# Mutations in a minibinder against a Lachnoanaerobaculum HIT domain-containing protein

Target, the HIT domain-containing protein from Lachnoanaerobaculum: MKDNNCAYCVQGDLLDKFGYPVGQMESGYLYIFKEQTKMGRVILAYKDHVSEIVDISDEERNLFFADVNKIAKVVHKVFAPSKVNYGMYGDTGCHLHMHIVPKYEGGDEWGSTFTMNPDKKYLKDSDYEEMAKIFRRDLNIEK

Starting binder: IREEVIRLYEELVRQGKANLARDLINMIKRLYNKIQATDDEDAKDKLERTLNIAEDHFIDEFQ

Co-folded model of the target and the binder:
Amino acid sequence: MKDNNCAYCVQGDLLDKFGYPVGQMESGYLYIFKEQTKMGRVILAYKDHVSEIVDISDEERNLFFADVNKIAKVVHKVFAPSKVNYGMYGDTGCHLHMHIVPKYEGGDEWGSTFTMNPDKKYLKDSDYEEMAKIFRRDLNIEK
Amino acid sequence: IREEVIRLYEELVRQGKANLARDLINMIKRLYNKIQATDDEDAKDKLERTLNIAEDHFIDEFQ
């Protein structure tokens, strides 16, 4: 199912506003969140336009969470966070996605929830591409 | 850890603004320590690339 107003369905310019493409995983598509206050923050967007995990089968849900786990292992390995936070929020969006957010003990928002849409810190395009290459190599995926 | 990062962080501390860099300096410290503890050259290379991105970003933001 596709929605012409959904950034994850249409991609292109709508997605480019907030996400940098990494590549396709078994359950969906991986993007670097362009706002990098928490450096290493990424989004796994489910492959189909479905609203929540209750809208997919047990098997599909298990594959989605398996991919989340693979991504989180890479984040731990290469960004050295104290912890990783996971958020599936979508009051206004109708496309299942998971924010995967590295956090550092003693840092901002330690002990509370991460800010969903900060607008403070952005990288150079070359840094997004370098970060994407690190994920692709460790996940064995292509652009 | 690059001398410019150290200098800029010390200036933030003197200005009472260390909180602005807390996440990023903690990340840089943890990456450095992990590089020192890592024997696997492929893993070390990835950590070093990440450290370079973090240090470049620190310098760009706080210079």
């Amino acid at each position: 199912m596709k929605d012409n107003n959904c950034a994850y369905c249409v991609q292109g310019d709508l997605l480019d506003k907030f996400g940098y493409p990494v590549g396709q995983m078994e359950s969906g598509y991986l993007y670097i969140f362009k706002e990098q206050t928490k450096m290493g923050r990424v989004i796994l967007a489910y492959k189909d336009h479905v609203s929540e995990i209750v809208d997919i089968s047990d098997e599909e849900r298990n594959l989605f969470f398996a991919d989340v786990n693979k991504i989180a292992k890479v984040v731990h390995k290469v960004f050295a966070p104290s912890k990783v936070n996971y958020g599936m929020y979508g009051d206004t969006g109708c496309h299942l996605h998971m924010h995967i957010v590295p956090k550092y003990e003693g840092g901002d928002e330690w002990g509370s929830t991460f800010t969903m849409n900060p607008d403070k810190k952005y990288l150079k395009d070359s840094d997004y591409e370098e970060m994407a290459k690190i994920f692709r190599r460790d996940l064995n995926i292509e652009k | 850890i690059r001398e410019e990062v150290i200098r800029l962080y010390e200036e933030l501390v003197r200005q009472g603004k260390a909180n602005l860099a807390r996440d990023l300096i903690n990340m840089i410290k943890r990456l450095y320590n992990k590089i020192q503890a890592t024997d696997d050259e492929d893993a070390k290379d990835k950590l070093e690339r990440t450290l370079n991105i973090a240090e470049d970003h620190f310098i760009d933001e706080f210079q």

All structures and binding changes described here were computed, not measured.

## Round 1: N26E + H57R

With N26E + H57R, predicted binding went up, and the variant became the template. H57 had rested against target M39 and L123; the longer arginine kept L123, reached K121 and hydrogen-bonded to the Q36 backbone, a plausible source of the gain. Binder position 26 stayed against target Y104, trading a bond to the E105 backbone for contact with G106.

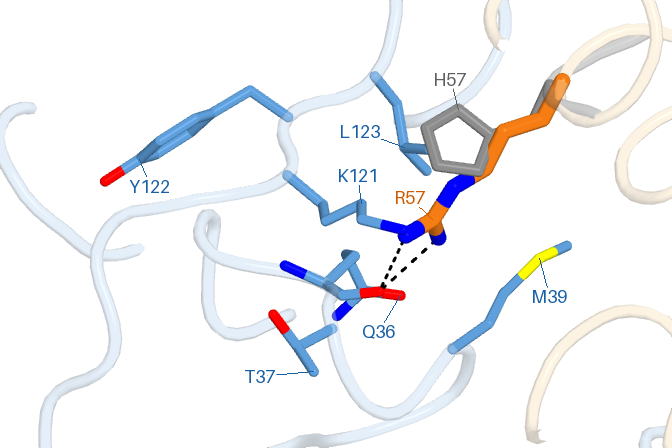
H57R, with the old side chain gray, the new one orange and target residues, including Q36, M39 and L123, blue. Dashes in these pictures mark polar contacts in a single prediction; the text goes by what most predictions agree on, which may be fewer bonds.

## Round 2: R22K + D23H + I53L + R57M

This form of the binder was predicted to grip less tightly. R22K and D23H removed salt bridges to target D108 and K38, and R57M lost the Q36 hydrogen bond. New contacts, including binder L53 with target M131, apparently did not compensate.

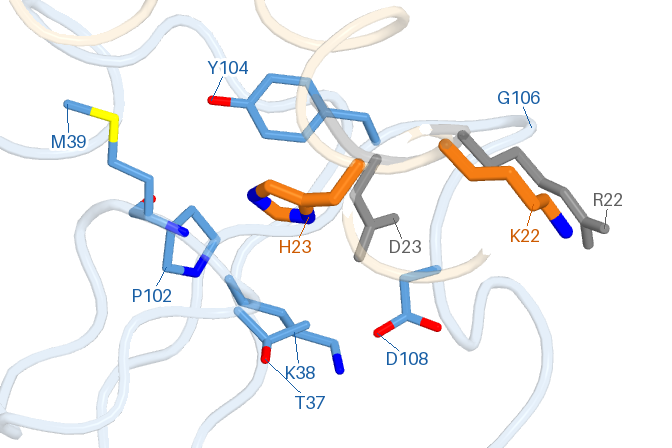
D23H and R22K beside target K38, Y104 and D108.

## Round 3: R22I + K29Q + R57Y + D60E

The variant's modelled grip was far looser than the template's. I22 could not pair with target D108, and Y57 lay against target M39, K121 and L123 without bonding to Q36. Binder positions 29 and 60 made no lasting contact before or after.

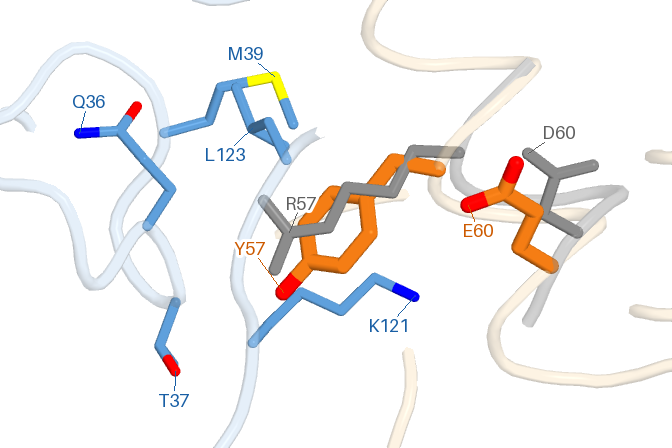
R57Y and D60E with target Q36, M39 and K121.

## Round 4: M27Q + D42E + A43L + T50I

Predicted binding rose, and all four mutations were carried forward. Unlike methionine, Q27 hydrogen-bonded to target Y104 and the M39 and F79 backbones. I50 gave up threonine's bond to the target V78 backbone but sat against F79 and I134, suitably hydrophobic partners. L43 reached target K77, while E42 lost the R137 salt bridge.

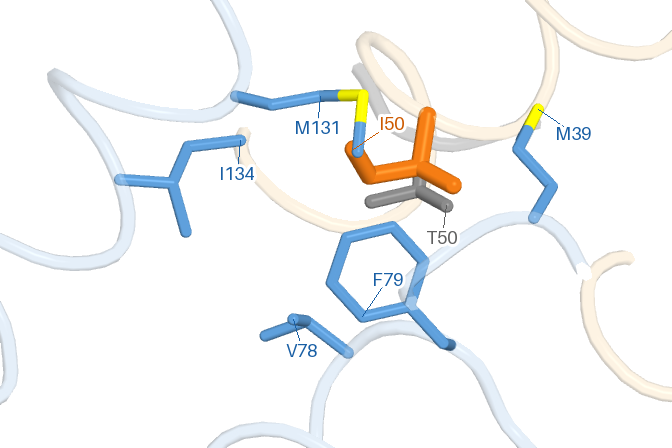
T50I among target V78, F79 and I134.

## Round 5: N19L + A54P

The N19L + A54P form was predicted to hold far less tightly and could not be placed reliably. N19 had only grazed target D108, whereas A54 had contacted target M39 from within helix 3. Proline lacks a backbone amide hydrogen and may have distorted that helix.

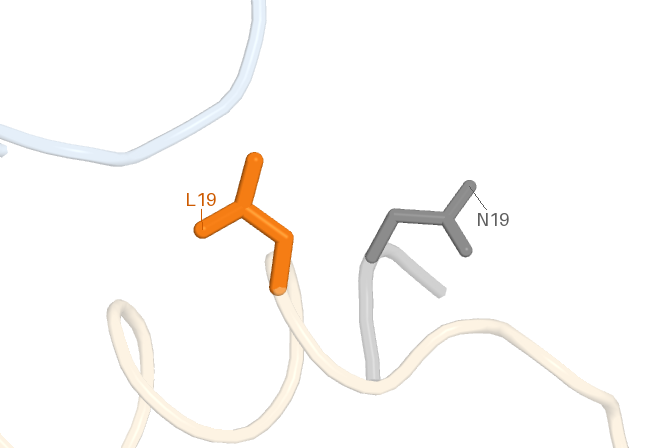
N19L, overlaid on the template's pose.

## Round 6: N19H + I50T + E61R

The computed grip was much looser than before. Threonine at position 50 regained its bond to target V78 but lost I134, and E61R turned a salt bridge with target K121 into a meeting of positive charges. Either could have contributed; H19 remained peripheral.

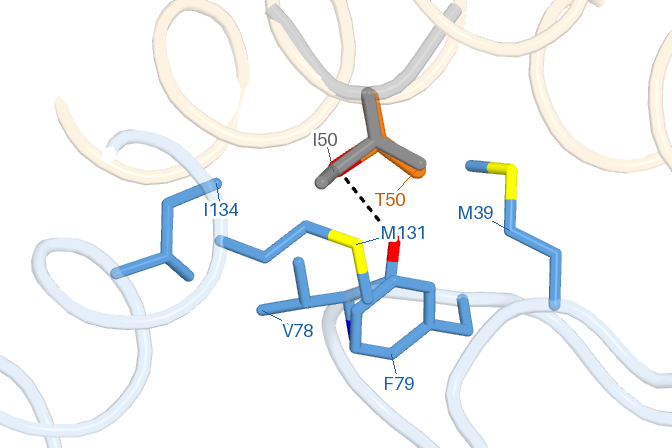
I50T beside target V78, F79 and I134.

## Round 7: K29H + K46Q + D56K

Binding went up in the prediction, giving a new template. K46 had paired with target D138 but lay near the positive K77; neutral Q46 hydrogen-bonded to both, probably relieving repulsion. D56K created a salt bridge to target D127, while position 29 stayed out of contact.

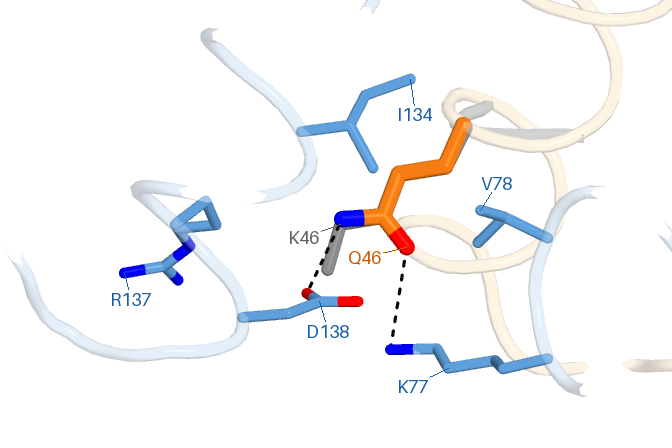
K46Q with target K77, I134 and D138.

## Round 8: L43F + E61Q

This form gripped the target less tightly in the model. F43 touched target K77 as leucine had, and Q61 replaced the salt bridge to target K121 with a hydrogen bond. Binder D23 also lost its bridge to target K38, so poorer charge pairing may explain the decline.

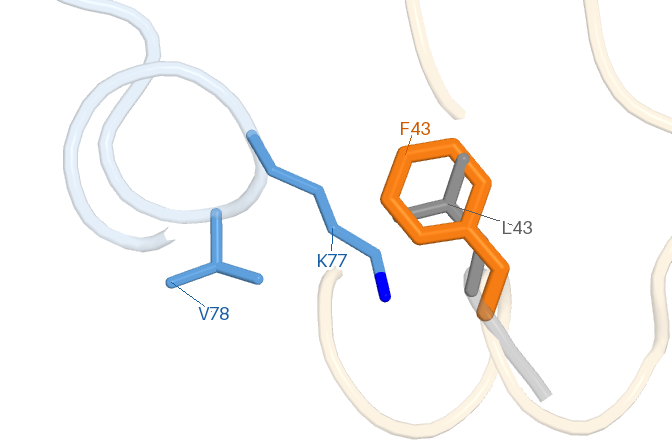
L43F beside target K77 and V78.

## Round 9: Y9F + L24D

The Y9F + L24D variant's predicted grip was tighter, and both mutations entered the template. L24 had lacked a stable partner, but D24 formed a salt bridge with target K121. Position 9, on helix 1, stayed off the interface, although an effect through the binder's fold could not be excluded.

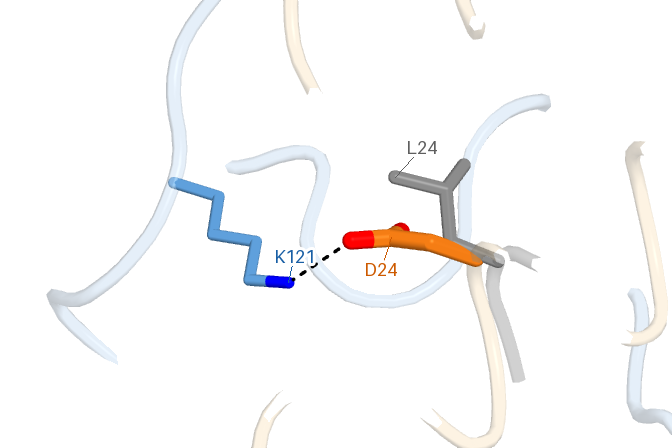
L24D with target K121.

## Round 10: E26L + L31M + A54T + R57F

Predicted binding fell sharply, and no dependable complex emerged. The replaced residues had contacted target Y104, F79, M39 and Q36, among others. Phenylalanine cannot supply arginine's hydrogen bond, but the loss could not be assigned to one mutation.

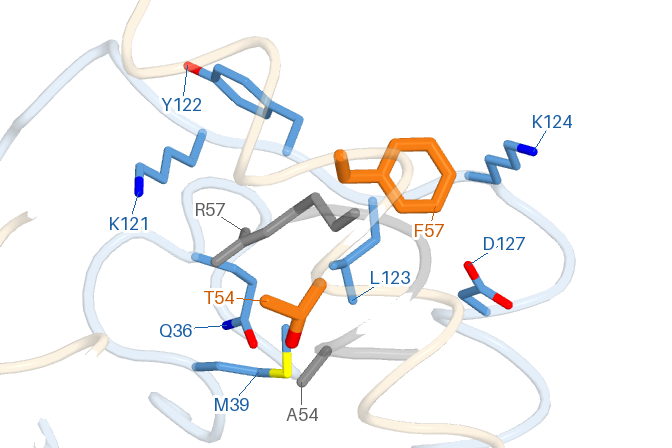
R57F and A54T, overlaid on the template's pose, with target Q36, M39 and L123.

## Round 11: R22T + L51F + A54T

This form was expected to grip far less tightly. T22 and T54 kept their target partners, G107 and M39, and position 51 still had none, so these contacts did not explain the drop. Binder Q27 lost its hold on target M39, perhaps because added bulk shifted the helices.

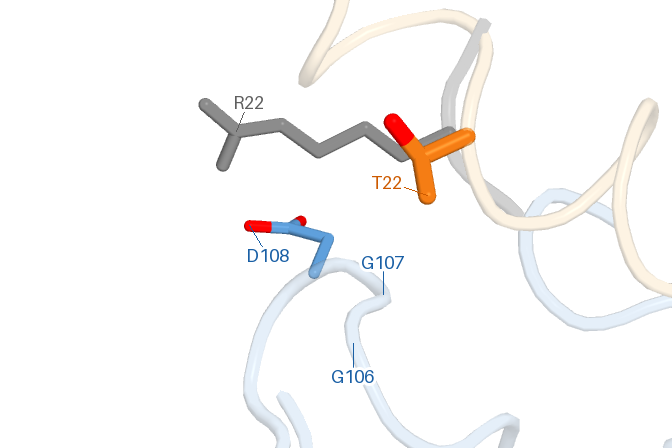
R22T beside target G106, G107 and D108.

## Round 12: R30E + R49M

The modelled grip was far looser, with the binder's placement uncertain. R30 had hydrogen-bonded to the target backbone at A80 and P81, and glutamate cannot donate such bonds to carbonyl oxygens. R49M also removed the charge that paired with target E130.

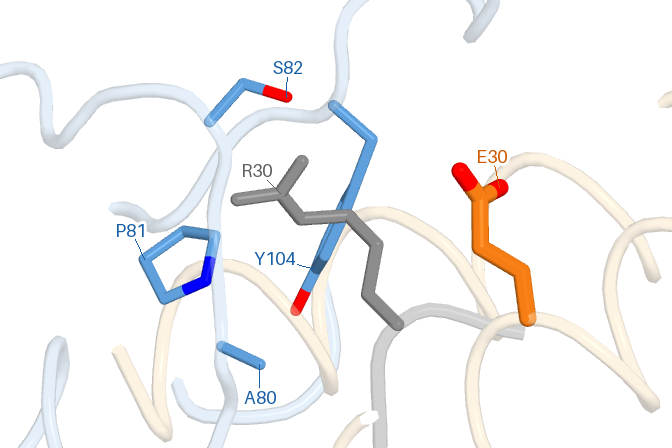
R30E, overlaid on the template's pose, with target A80, P81 and Y104.

## Round 13: R30F + R49H + E61R

Computed binding dropped steeply, leaving no trustworthy pose. The ring of F30 could not replace arginine's bonds to the target backbone, H49 would be mostly uncharged opposite target E130, and E61R reversed the charge facing target K121.

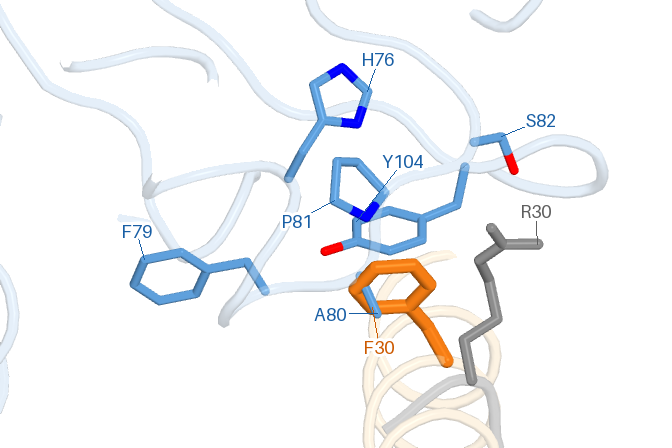
R30F, overlaid on the template's pose, with target A80, P81 and Y104.

## Round 14: E26P + L31S

The E26P + L31S form was predicted to hold much less tightly, and its contacts were unresolved. E26 had lain against target Y104, and L31 against target F79. Proline probably disrupted helix 2, while small, polar serine offered little surface to an aromatic ring.

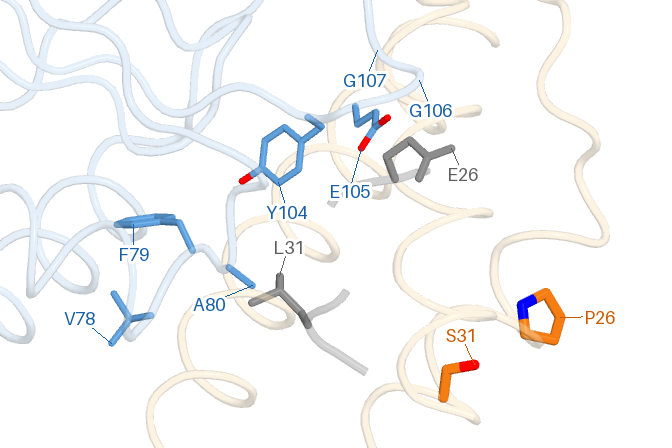
E26P and L31S, overlaid on the template's pose, with target F79 and Y104.

## Round 15: D23R + E42Q + A54V

The predicted grip was looser than before. R23 bonded to the target T37 backbone but gave up aspartate's links to K38 and D108. Q42 touched target R137 without the salt bridge that E42 had by then formed. V54 stayed on target M39, while binder Q27 lost contact with it.

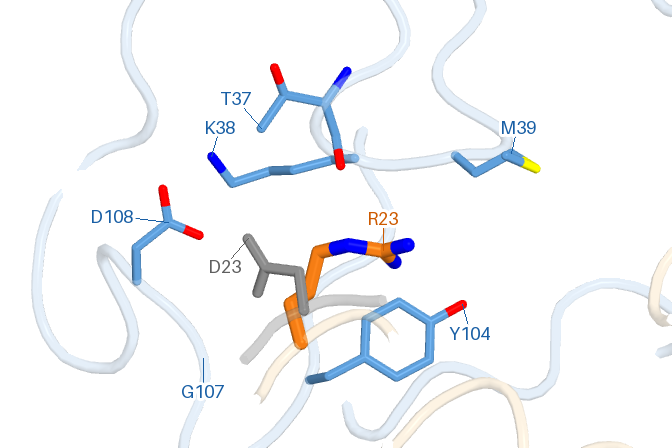
D23R among target T37, K38 and D108.

## Round 16: Q27I + E42V + I50T + R57F

Modelled binding went down by a large margin. I27, V42 and F57 still touched the target but lost the polar links to its M39, Y104, R137 and Q36. T50 again exchanged contact with target I134 for a backbone bond to V78.

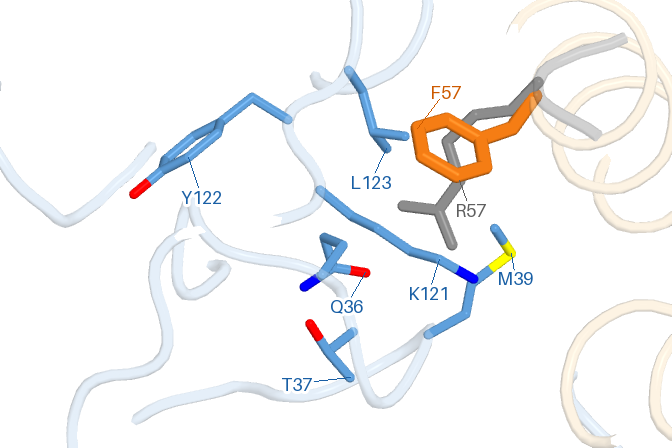
R57F beside target Q36, M39 and K121.

## Round 17: R22M + L47K + R57D

This form was computed to grip far less tightly, with no reliable binding mode. L47K put a charge where leucine had met the hydrophobic target V78, and D57 could not donate arginine's bond to target Q36. R22 had touched only target G107.

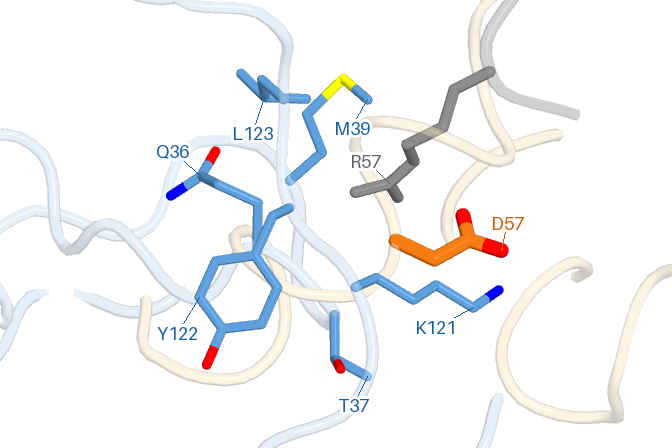
R57D, overlaid on the template's pose, with target Q36, K121 and L123.

## Round 18: L31E + L43H

The variant's expected grip was far looser, and it could not be positioned with confidence. L31 had contacted target F79, and L43 target K77. Burying a carboxylate against F79 would probably be costly, though H43 may also have contributed.

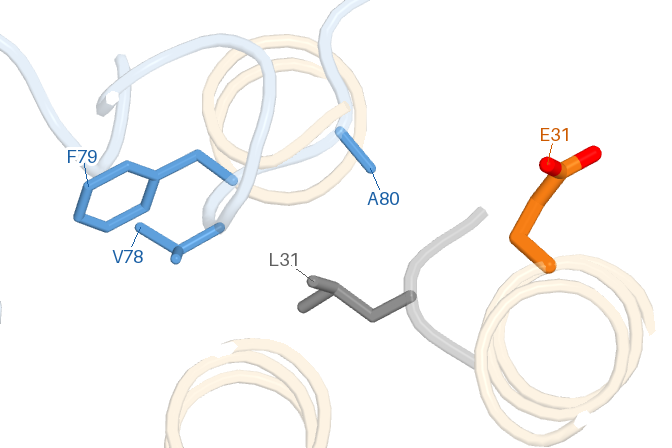
L31E, overlaid on the template's pose, with target V78, F79 and A80.

## Final design

The best design came from round 9 and combined the mutations of rounds 1, 4, 7 and 9. It was predicted to bind far better than the starting binder, with a confidently modelled interface.

Final sequence: IREEVIRLFEELVRQGKANLARDDIEQIHRLYNKIQATDDEELKDQLERILNIAEKRFIDEFQ

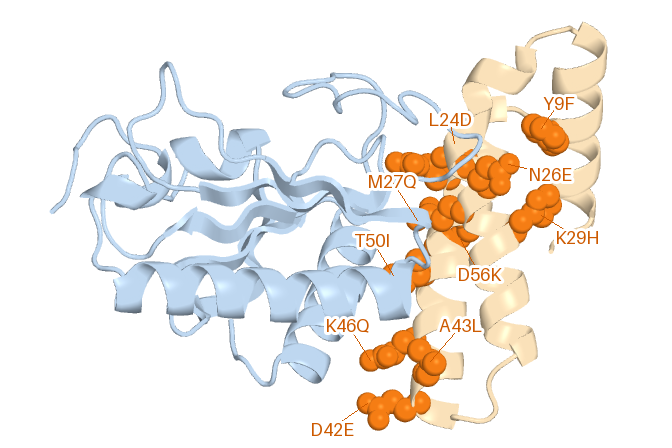
The final complex, with the target pale blue, the binder pale orange and side chains differing from the start as orange spheres.

## What the predictions favored

Mutations always came in groups, so preferences at single positions are inferences. The predictions favored an interface on helices 2 and 3 with a nonpolar center: binder L31, L47, I50, I53 and a small A54 against target M39, V78, F79 and I134.

Around this center, they favored hydrogen-bond donors reaching the target backbone: binder Q27 to M39, R30 to A80 and P81, K34 to H76 and K77, and R57 to Q36. Neutral Q46 suited the site between the target's oppositely charged K77 and D138. At the rim, acidic binder residues met target K38 (D23), K121 (D24, E61), R137 (E42) and K124 (D60), while basic R49 and K56 met target E130 and D127.

The predictions disfavored variants with proline in either helix, polar or charged replacements for L31 or L47, larger residues at position 54, loss of arginine at 22, 30 or 57, or loss of negative charge at 23 or 61.